# Notebook: an antibody Fv against an HPr family phosphocarrier protein

The target is the HPr family phosphocarrier protein from *Coprococcus catus*; its sequence, which may be one domain of the protein, is: MISAQVTIHTPHGLHLRPAGELAEEALKYRCRVSLAHGDKEISAKSLLGILSLCIRQDTEITVVCDGMDEQEALEGMVQFIEHL

The starting antibody, heavy and light variable domains, each numbered sequentially along its own chain: VH: DVQLQESGPSLVKPSQTLSLTCSVTGDINEDFLVSWIRKFPGNRLEYMGYVVSEDAAFYNPSLKSRISITRDTSKNQYYLDLNSVTTEDTATYYCANVNLDYWGQGTLVTVSA VL: DIVLTQSPATLSVTPGNSVSLSCRASQSVDKYLHWYQQKSHESPRLLIKYASTRLSGIPSRFSGSGSGTDFTLSINSVETEDFGMYFCQQSYDDVFTFGGGTKLEIK

Every structure and binding effect below comes from calculation; none has been tested at the bench.

Round 1. The starting design is the template. The swap is heavy Tyr50Pro, in CDR-H2, where the tyrosine lies against the target's Leu16. Computed binding goes down by a large margin, and the template stays. The model gives no reliable placement for the proline, so its contacts can't be read. A likely reason is size: proline is much smaller than tyrosine and has no aromatic ring to cover a leucine.

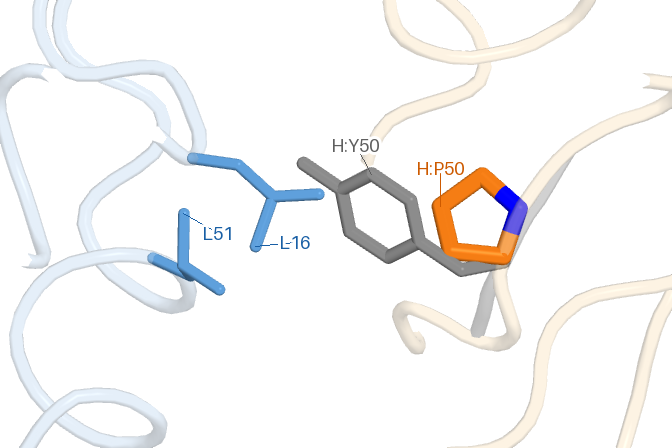
Heavy Tyr50Pro laid onto the earlier design's pose, with the old side chain in gray, the new one in orange, and the target's Leu16 and Leu51 in blue. In every panel, a dashed line is a polar contact in that particular model; the discussion ignores those that don't recur across predictions.

Round 2. Heavy Leu33Lys changes a CDR-H1 residue that rests on the target's Leu47 and Leu48, a greasy contact on both sides. The variant scores far below the template, which is kept. Lysine's position is not predicted with any certainty. The probable trouble is its positive charge, which would be costly to bury among leucines.

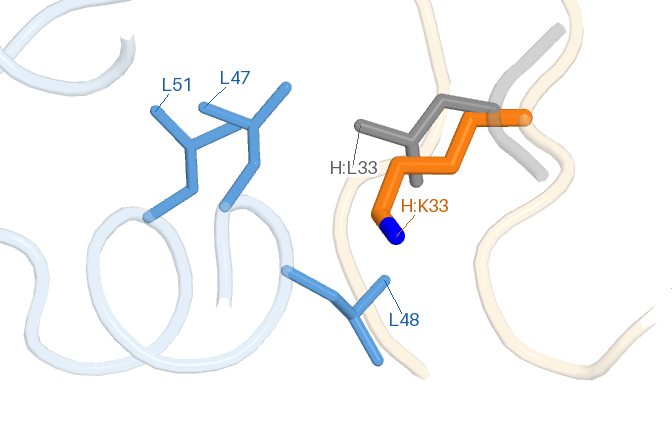
Heavy Leu33Lys laid onto the earlier design's pose, with the target's Leu47, Leu48 and Leu51.

Round 3. The light chain comes next, with Tyr92Met in CDR-L3. The tyrosine's backbone hydrogen-bonds to the target's Arg17, and its side chain covers the same arginine. The swap is predicted to be tolerated, with computed binding about level, and the template is not replaced. Methionine's backbone keeps the hydrogen bond while the side-chain packing disappears, and light Tyr32 gains a hydrogen bond to Arg17. Since the backbone bond does not depend on the side chain, its survival may explain the small effect.

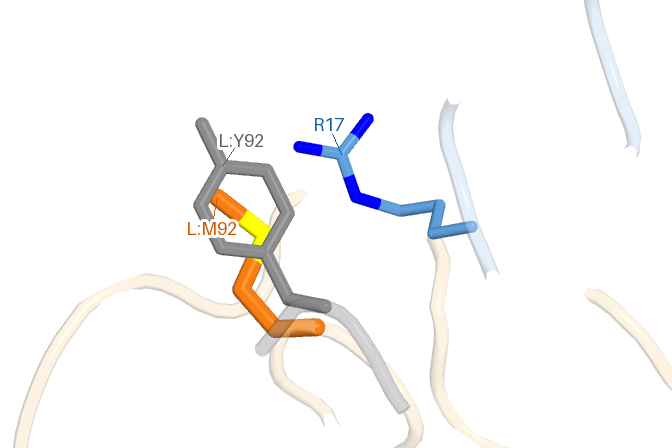
Light Tyr92Met beside the target's Arg17.

Round 4. Light Tyr32Phe removes a single hydroxyl group in CDR-L1. The tyrosine packs against the target's Arg17 and Glu21 and also hydrogen-bonds to Glu21. The loss is predicted to be severely damaging, so the template stands. No dependable pose emerges for the phenylalanine. It keeps the ring but cannot make the side-chain hydrogen bond, which suggests that the polar contact with Glu21 matters a great deal here.

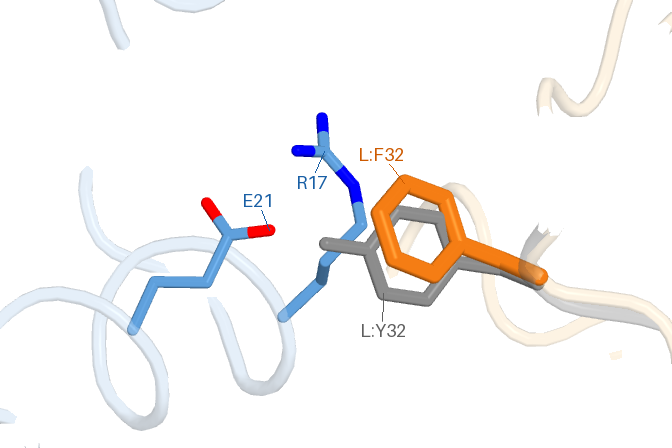
Light Tyr32Phe laid onto the earlier design's pose, with the target's Arg17 and Glu21.

Round 5. The same position is tried again, now as light Tyr32Met, in place of the tyrosine that touches the target's Arg17 and Glu21. Computed binding again falls far below the template, which remains in use. The methionine's contacts are too uncertain to describe. It lacks both hydroxyl and ring, so the result fits the idea that a nonpolar side chain is a poor partner for this charged pair.

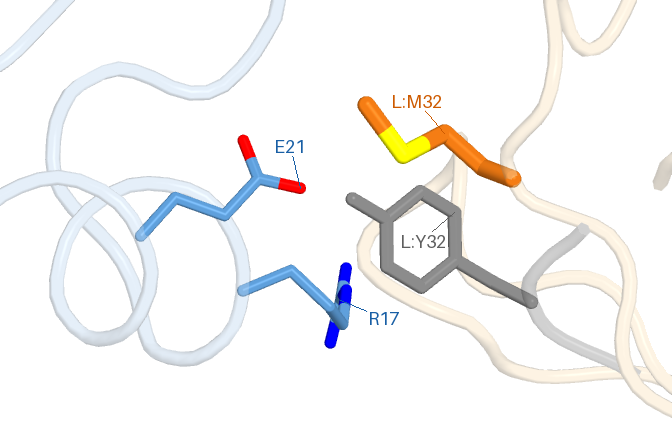
Light Tyr32Met beside the target's Arg17 and Glu21.

Round 6. Light Tyr92Asn returns to the CDR-L3 residue whose backbone bonds to the target's Arg17 and whose ring covers it. Asparagine is small and polar where methionine was greasy. It scores about even with the template, which is not replaced. The backbone hydrogen bond persists, the packing is gone, and light Tyr32 again picks up a hydrogen bond to Arg17. Two very different side chains give the same answer, so the backbone probably does most of the work at this position.

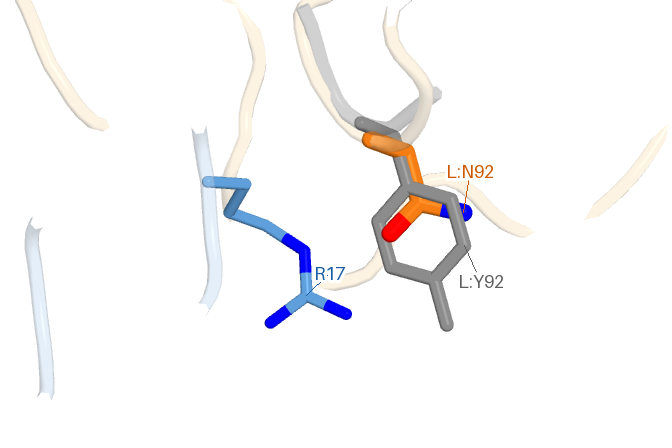
Light Tyr92Asn beside the target's Arg17.

Round 7. Light Asp93Gln alters a CDR-L3 residue that only grazes the target's His12 and His15. The swap trades a negative charge for a longer, neutral amide. Computed binding goes down, plainly though not as steeply as in the worst cases so far, and the template is retained. Where the glutamine settles is unclear. Loss of the negative charge near two histidines may contribute, but such light contacts do not really explain the drop.

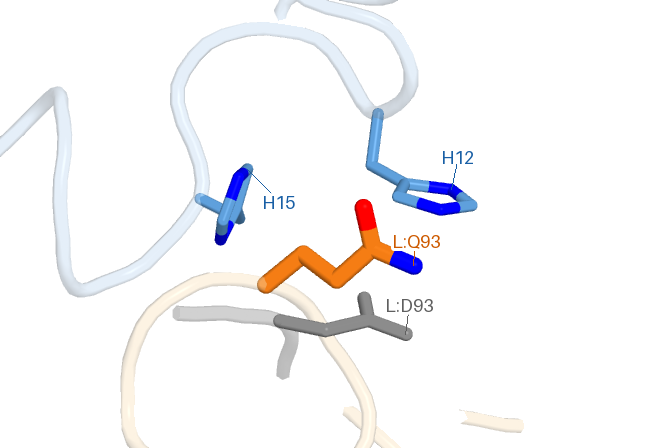
Light Asp93Gln laid onto the earlier design's pose, with the target's His12 and His15.

Round 8. Heavy Tyr50Ile revisits the CDR-H2 tyrosine on the target's Leu16, this time with a side chain that is greasy but not aromatic. The variant scores far below the template, so nothing is carried forward. The isoleucine has no trustworthy pose. Hydrophobic character alone appears insufficient; the tyrosine's larger, aromatic side chain seems to be what this spot needs.

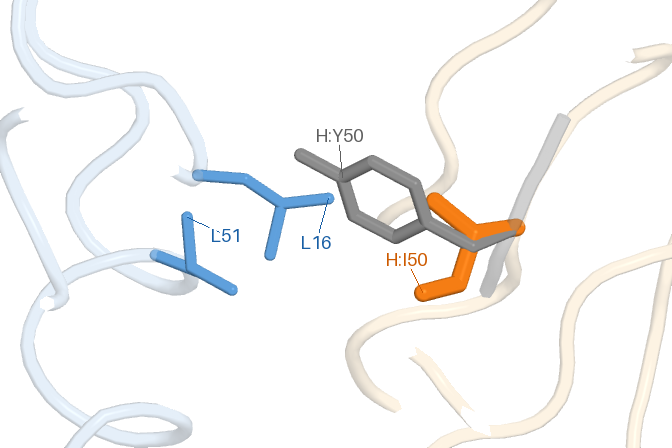
Heavy Tyr50Ile laid onto the earlier design's pose, with the target's Leu16 and Leu51.

Round 9. Four swaps arrive together: heavy Leu33Phe, light Ser91Thr, light Asp93Ile and light Asp94Gly. Heavy Leu33 sits on the target's Leu47 and Leu48; light Ser91 lightly meets Arg17, and light Asp93 does the same with His12 and His15. Light Asp94 is busier, packing on His15 and using its side chain to hydrogen-bond to His15 and to the backbone of Leu16. The set is predicted to be strongly damaging, and the template stays. No new contact can be trusted. Glycine has no side chain to replace those of Asp94, a plausible part of the loss, but the four effects cannot be separated.

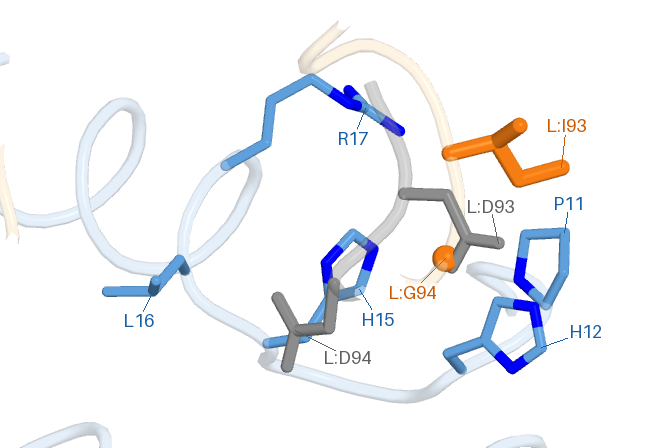
Light Asp94Gly and Asp93Ile laid onto the earlier design's pose, with the target's Pro11, His12, His15, Leu16 and Arg17.

Round 10. The next set is heavy Ala56Ile, heavy Asn99Tyr, light Asp30Tyr and light Asp94Pro. Heavy Ala56 brushes the target's Cys54, while heavy Asn99 and light Asp30 have no steady contact with the target. Light Asp94 holds His15 and the Leu16 backbone as before. Computed binding drops far below the template, which is kept. The new side chains cannot be placed with confidence. Proline cannot make aspartate's side-chain hydrogen bonds, but whether that or another swap is to blame stays open.

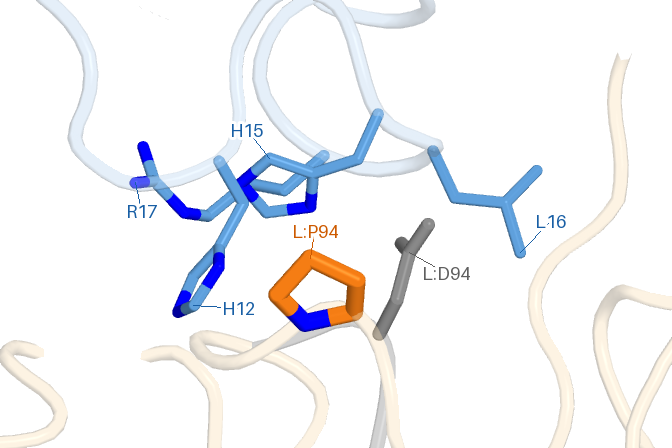
Light Asp94Pro laid onto the earlier design's pose, with the target's His12, His15, Leu16 and Arg17.

Round 11. Heavy Asp31Asn, heavy Tyr50Glu, light Asp93Glu and light Asp94Gln are made at once. Heavy Asp31 skims the target's Ser46 and Leu48, heavy Tyr50 covers Leu16, light Asp93 grazes the two histidines, and light Asp94 bonds to His15 and the Leu16 backbone. The combination scores far below the template, which survives unchanged. Its contacts are unresolved. A charged glutamate facing Leu16 is a likely contributor, though the set does not isolate it.

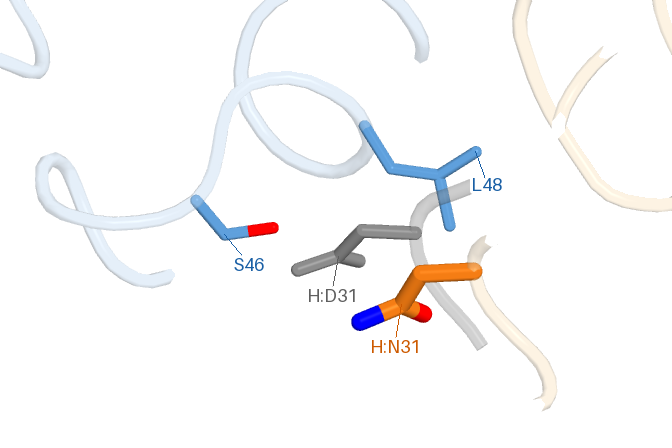
Heavy Asp31Asn laid onto the earlier design's pose, with the target's Ser46 and Leu48.

Round 12. Heavy Ala56Tyr is a single swap in CDR-H2, at the small residue that just reaches the target's Cys54. Computed binding goes up, and this variant becomes the template. The tyrosine packs against Leu51 and Cys54, while heavy Val52 gives up its packing on Leu48. The larger side chain probably gains more surface contact than the valine loses.

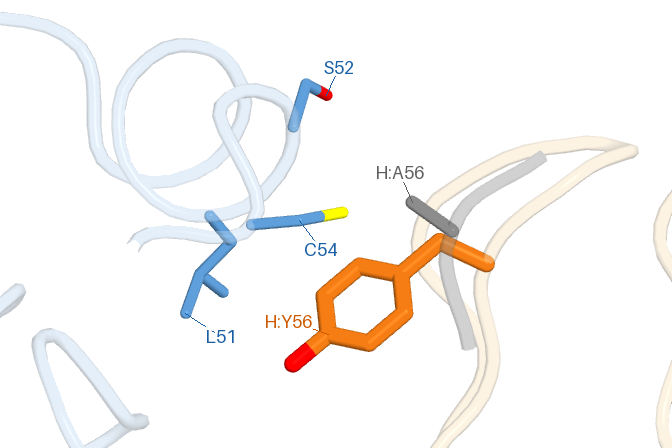
Heavy Ala56Tyr beside the target's Leu51, Ser52 and Cys54.

Round 13. On the new template come heavy Asp31Thr, heavy Tyr50Lys, light Tyr32Met and light Asp93Gly. Heavy Asp31 now packs on the target's Ser46, and its side chain hydrogen-bonds to Ser46 and to the backbone of Leu48. Heavy Tyr50 covers Leu16, light Tyr32 engages Arg17 and Glu21, and light Asp93 touches His15 faintly. The set is predicted to be heavily damaging, and the template holds. No contacts can be assigned. Light Tyr32Met was harmful by itself in the earlier template, so it may well account for part of this result.

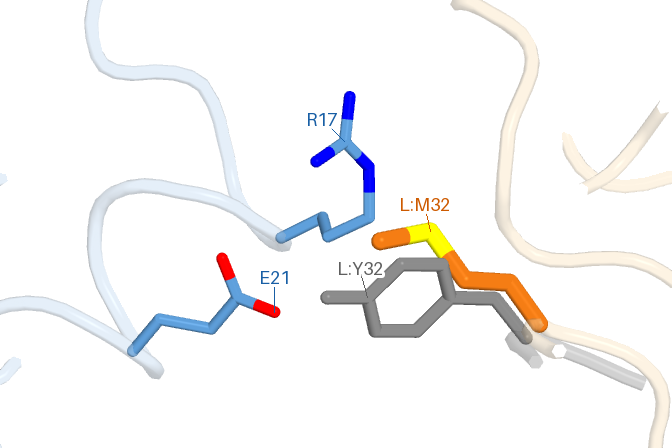
Light Tyr32Met laid onto the earlier design's pose, with the target's Arg17 and Glu21.

Round 14. Light Asp94Tyr replaces the aspartate that packs on the target's His15 and hydrogen-bonds to it and to the Leu16 backbone. The swap is predicted to be advantageous, and the variant is the next template. Tyrosine packs on both His12 and His15, without aspartate's hydrogen bonds. Elsewhere, heavy Asp31 loses its packing on Ser46 and heavy Leu33 its packing on Leu47. Broader contact with the two histidines may outweigh these losses.

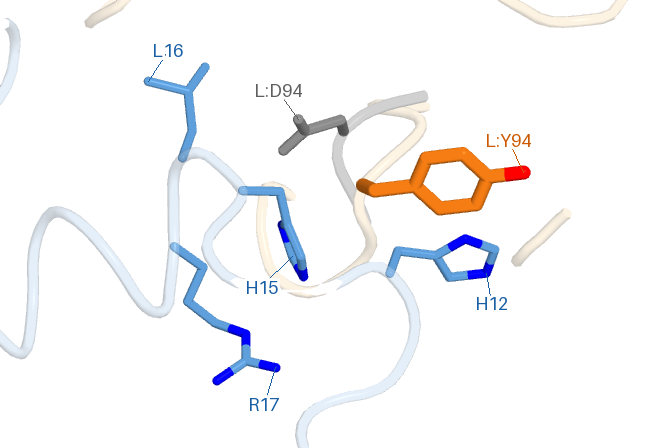
Light Asp94Tyr beside the target's His12, His15, Leu16 and Arg17.

Round 15. Heavy Glu30Arg, light Tyr92Arg, light Tyr94Asn and light Phe96Tyr are combined. Heavy Glu30 scarcely meets the target's Leu48; light Tyr92 contacts Arg17 through backbone and side chain; light Tyr94 covers His12 and His15; light Phe96 lies on Leu16. Computed binding collapses relative to the template, which is kept. None of the new contacts is dependable. Arginine at light 92 would put like charges together near Arg17, a possible cause that the mixture cannot confirm.

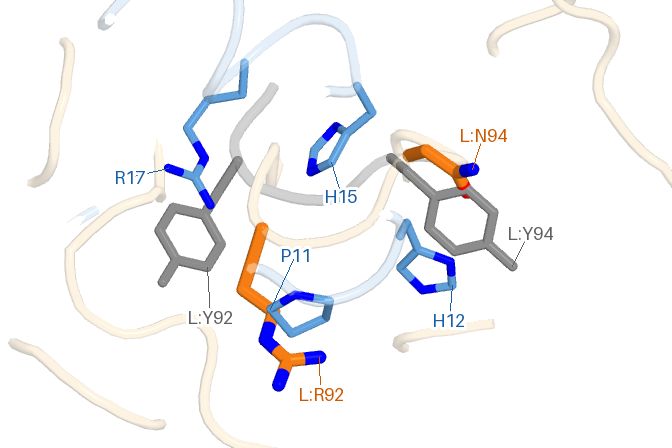
Light Tyr92Arg and Tyr94Asn beside the target's Pro11, His12, His15 and Arg17.

Round 16. The swaps are heavy Ser53Thr, heavy Tyr56Ile, light Asp30Arg and light Tyr94Pro. Heavy Ser53 and light Asp30 have no steady target contact, heavy Tyr56 packs on the target's Cys54, and light Tyr94 covers His12 and His15. Together they score above the template and are carried forward. Thr53 lightly touches Leu48 and Ser52, Ile56 packs on Ser52 and Cys54, and Pro94 still covers both histidines. Heavy Asp31 regains packing on Ser46, adds packing on Leu47, and hydrogen-bonds to the Leu47 backbone. Light Arg30 sits near Arg17, a like-charge pairing that should not help. The added heavy-chain contacts may explain the gain, but no single swap can claim it.

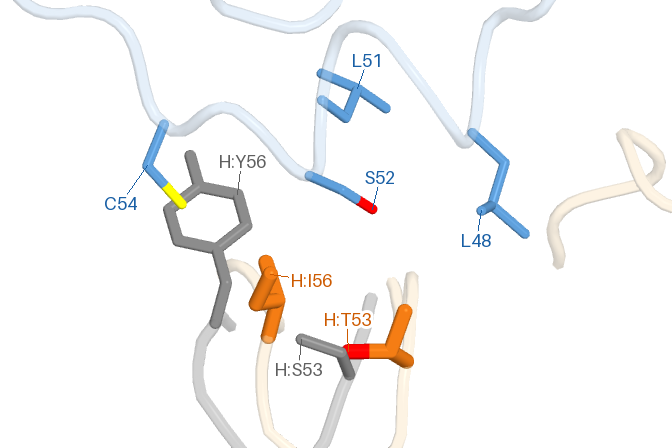
Heavy Tyr56Ile and Ser53Thr beside the target's Leu48, Leu51, Ser52 and Cys54.

The last template is the best design overall, with computed binding far above the start: VH: DVQLQESGPSLVKPSQTLSLTCSVTGDINEDFLVSWIRKFPGNRLEYMGYVVTEDIAFYNPSLKSRISITRDTSKNQYYLDLNSVTTEDTATYYCANVNLDYWGQGTLVTVSA VL: DIVLTQSPATLSVTPGNSVSLSCRASQSVRKYLHWYQQKSHESPRLLIKYASTRLSGIPSRFSGSGSGTDFTLSINSVETEDFGMYFCQQSYDPVFTFGGGTKLEIK

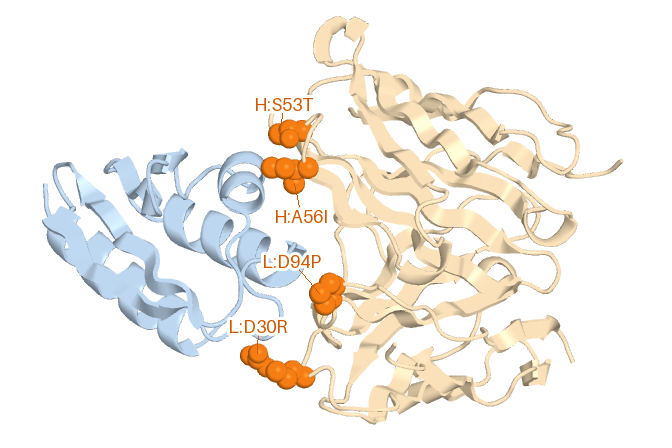
The whole final complex, with the target in pale blue, the binder in pale orange, and the side chains that differ from the start as orange spheres.

What this target wants, according to the predictions, is a greasy heavy-chain surface beside a more polar light-chain edge. Heavy 50 favors tyrosine over the target's Leu16: proline and isoleucine each fail alone, and glutamate and lysine fail in mixed sets. Heavy 33 favors leucine near Leu47; lysine is best avoided, while phenylalanine was seen only in a failing set. Heavy Val52 and Val98 and light Phe96 also meet leucines, but the first two were never varied and the third only in company. Heavy 56 gains from a side chain larger than alanine: tyrosine helped alone, and isoleucine is part of the best design, though it also appeared in a failing set.

Light 32 has the clearest polar demand, a tyrosine whose hydroxyl can serve Arg17 and Glu21. Light 92 is forgiving as long as its backbone bond to Arg17 remains, but arginine there is a doubtful choice. Light 94 does well with tyrosine on His12 and His15. Proline works there in the final combination but not in an earlier one, so its value depends on context or on its companions. Aspartate looks worth keeping at light 93, where glutamine alone was harmful, and at heavy 31, where it bonds to Ser46 and nearby backbone, though its replacements were tried only in groups.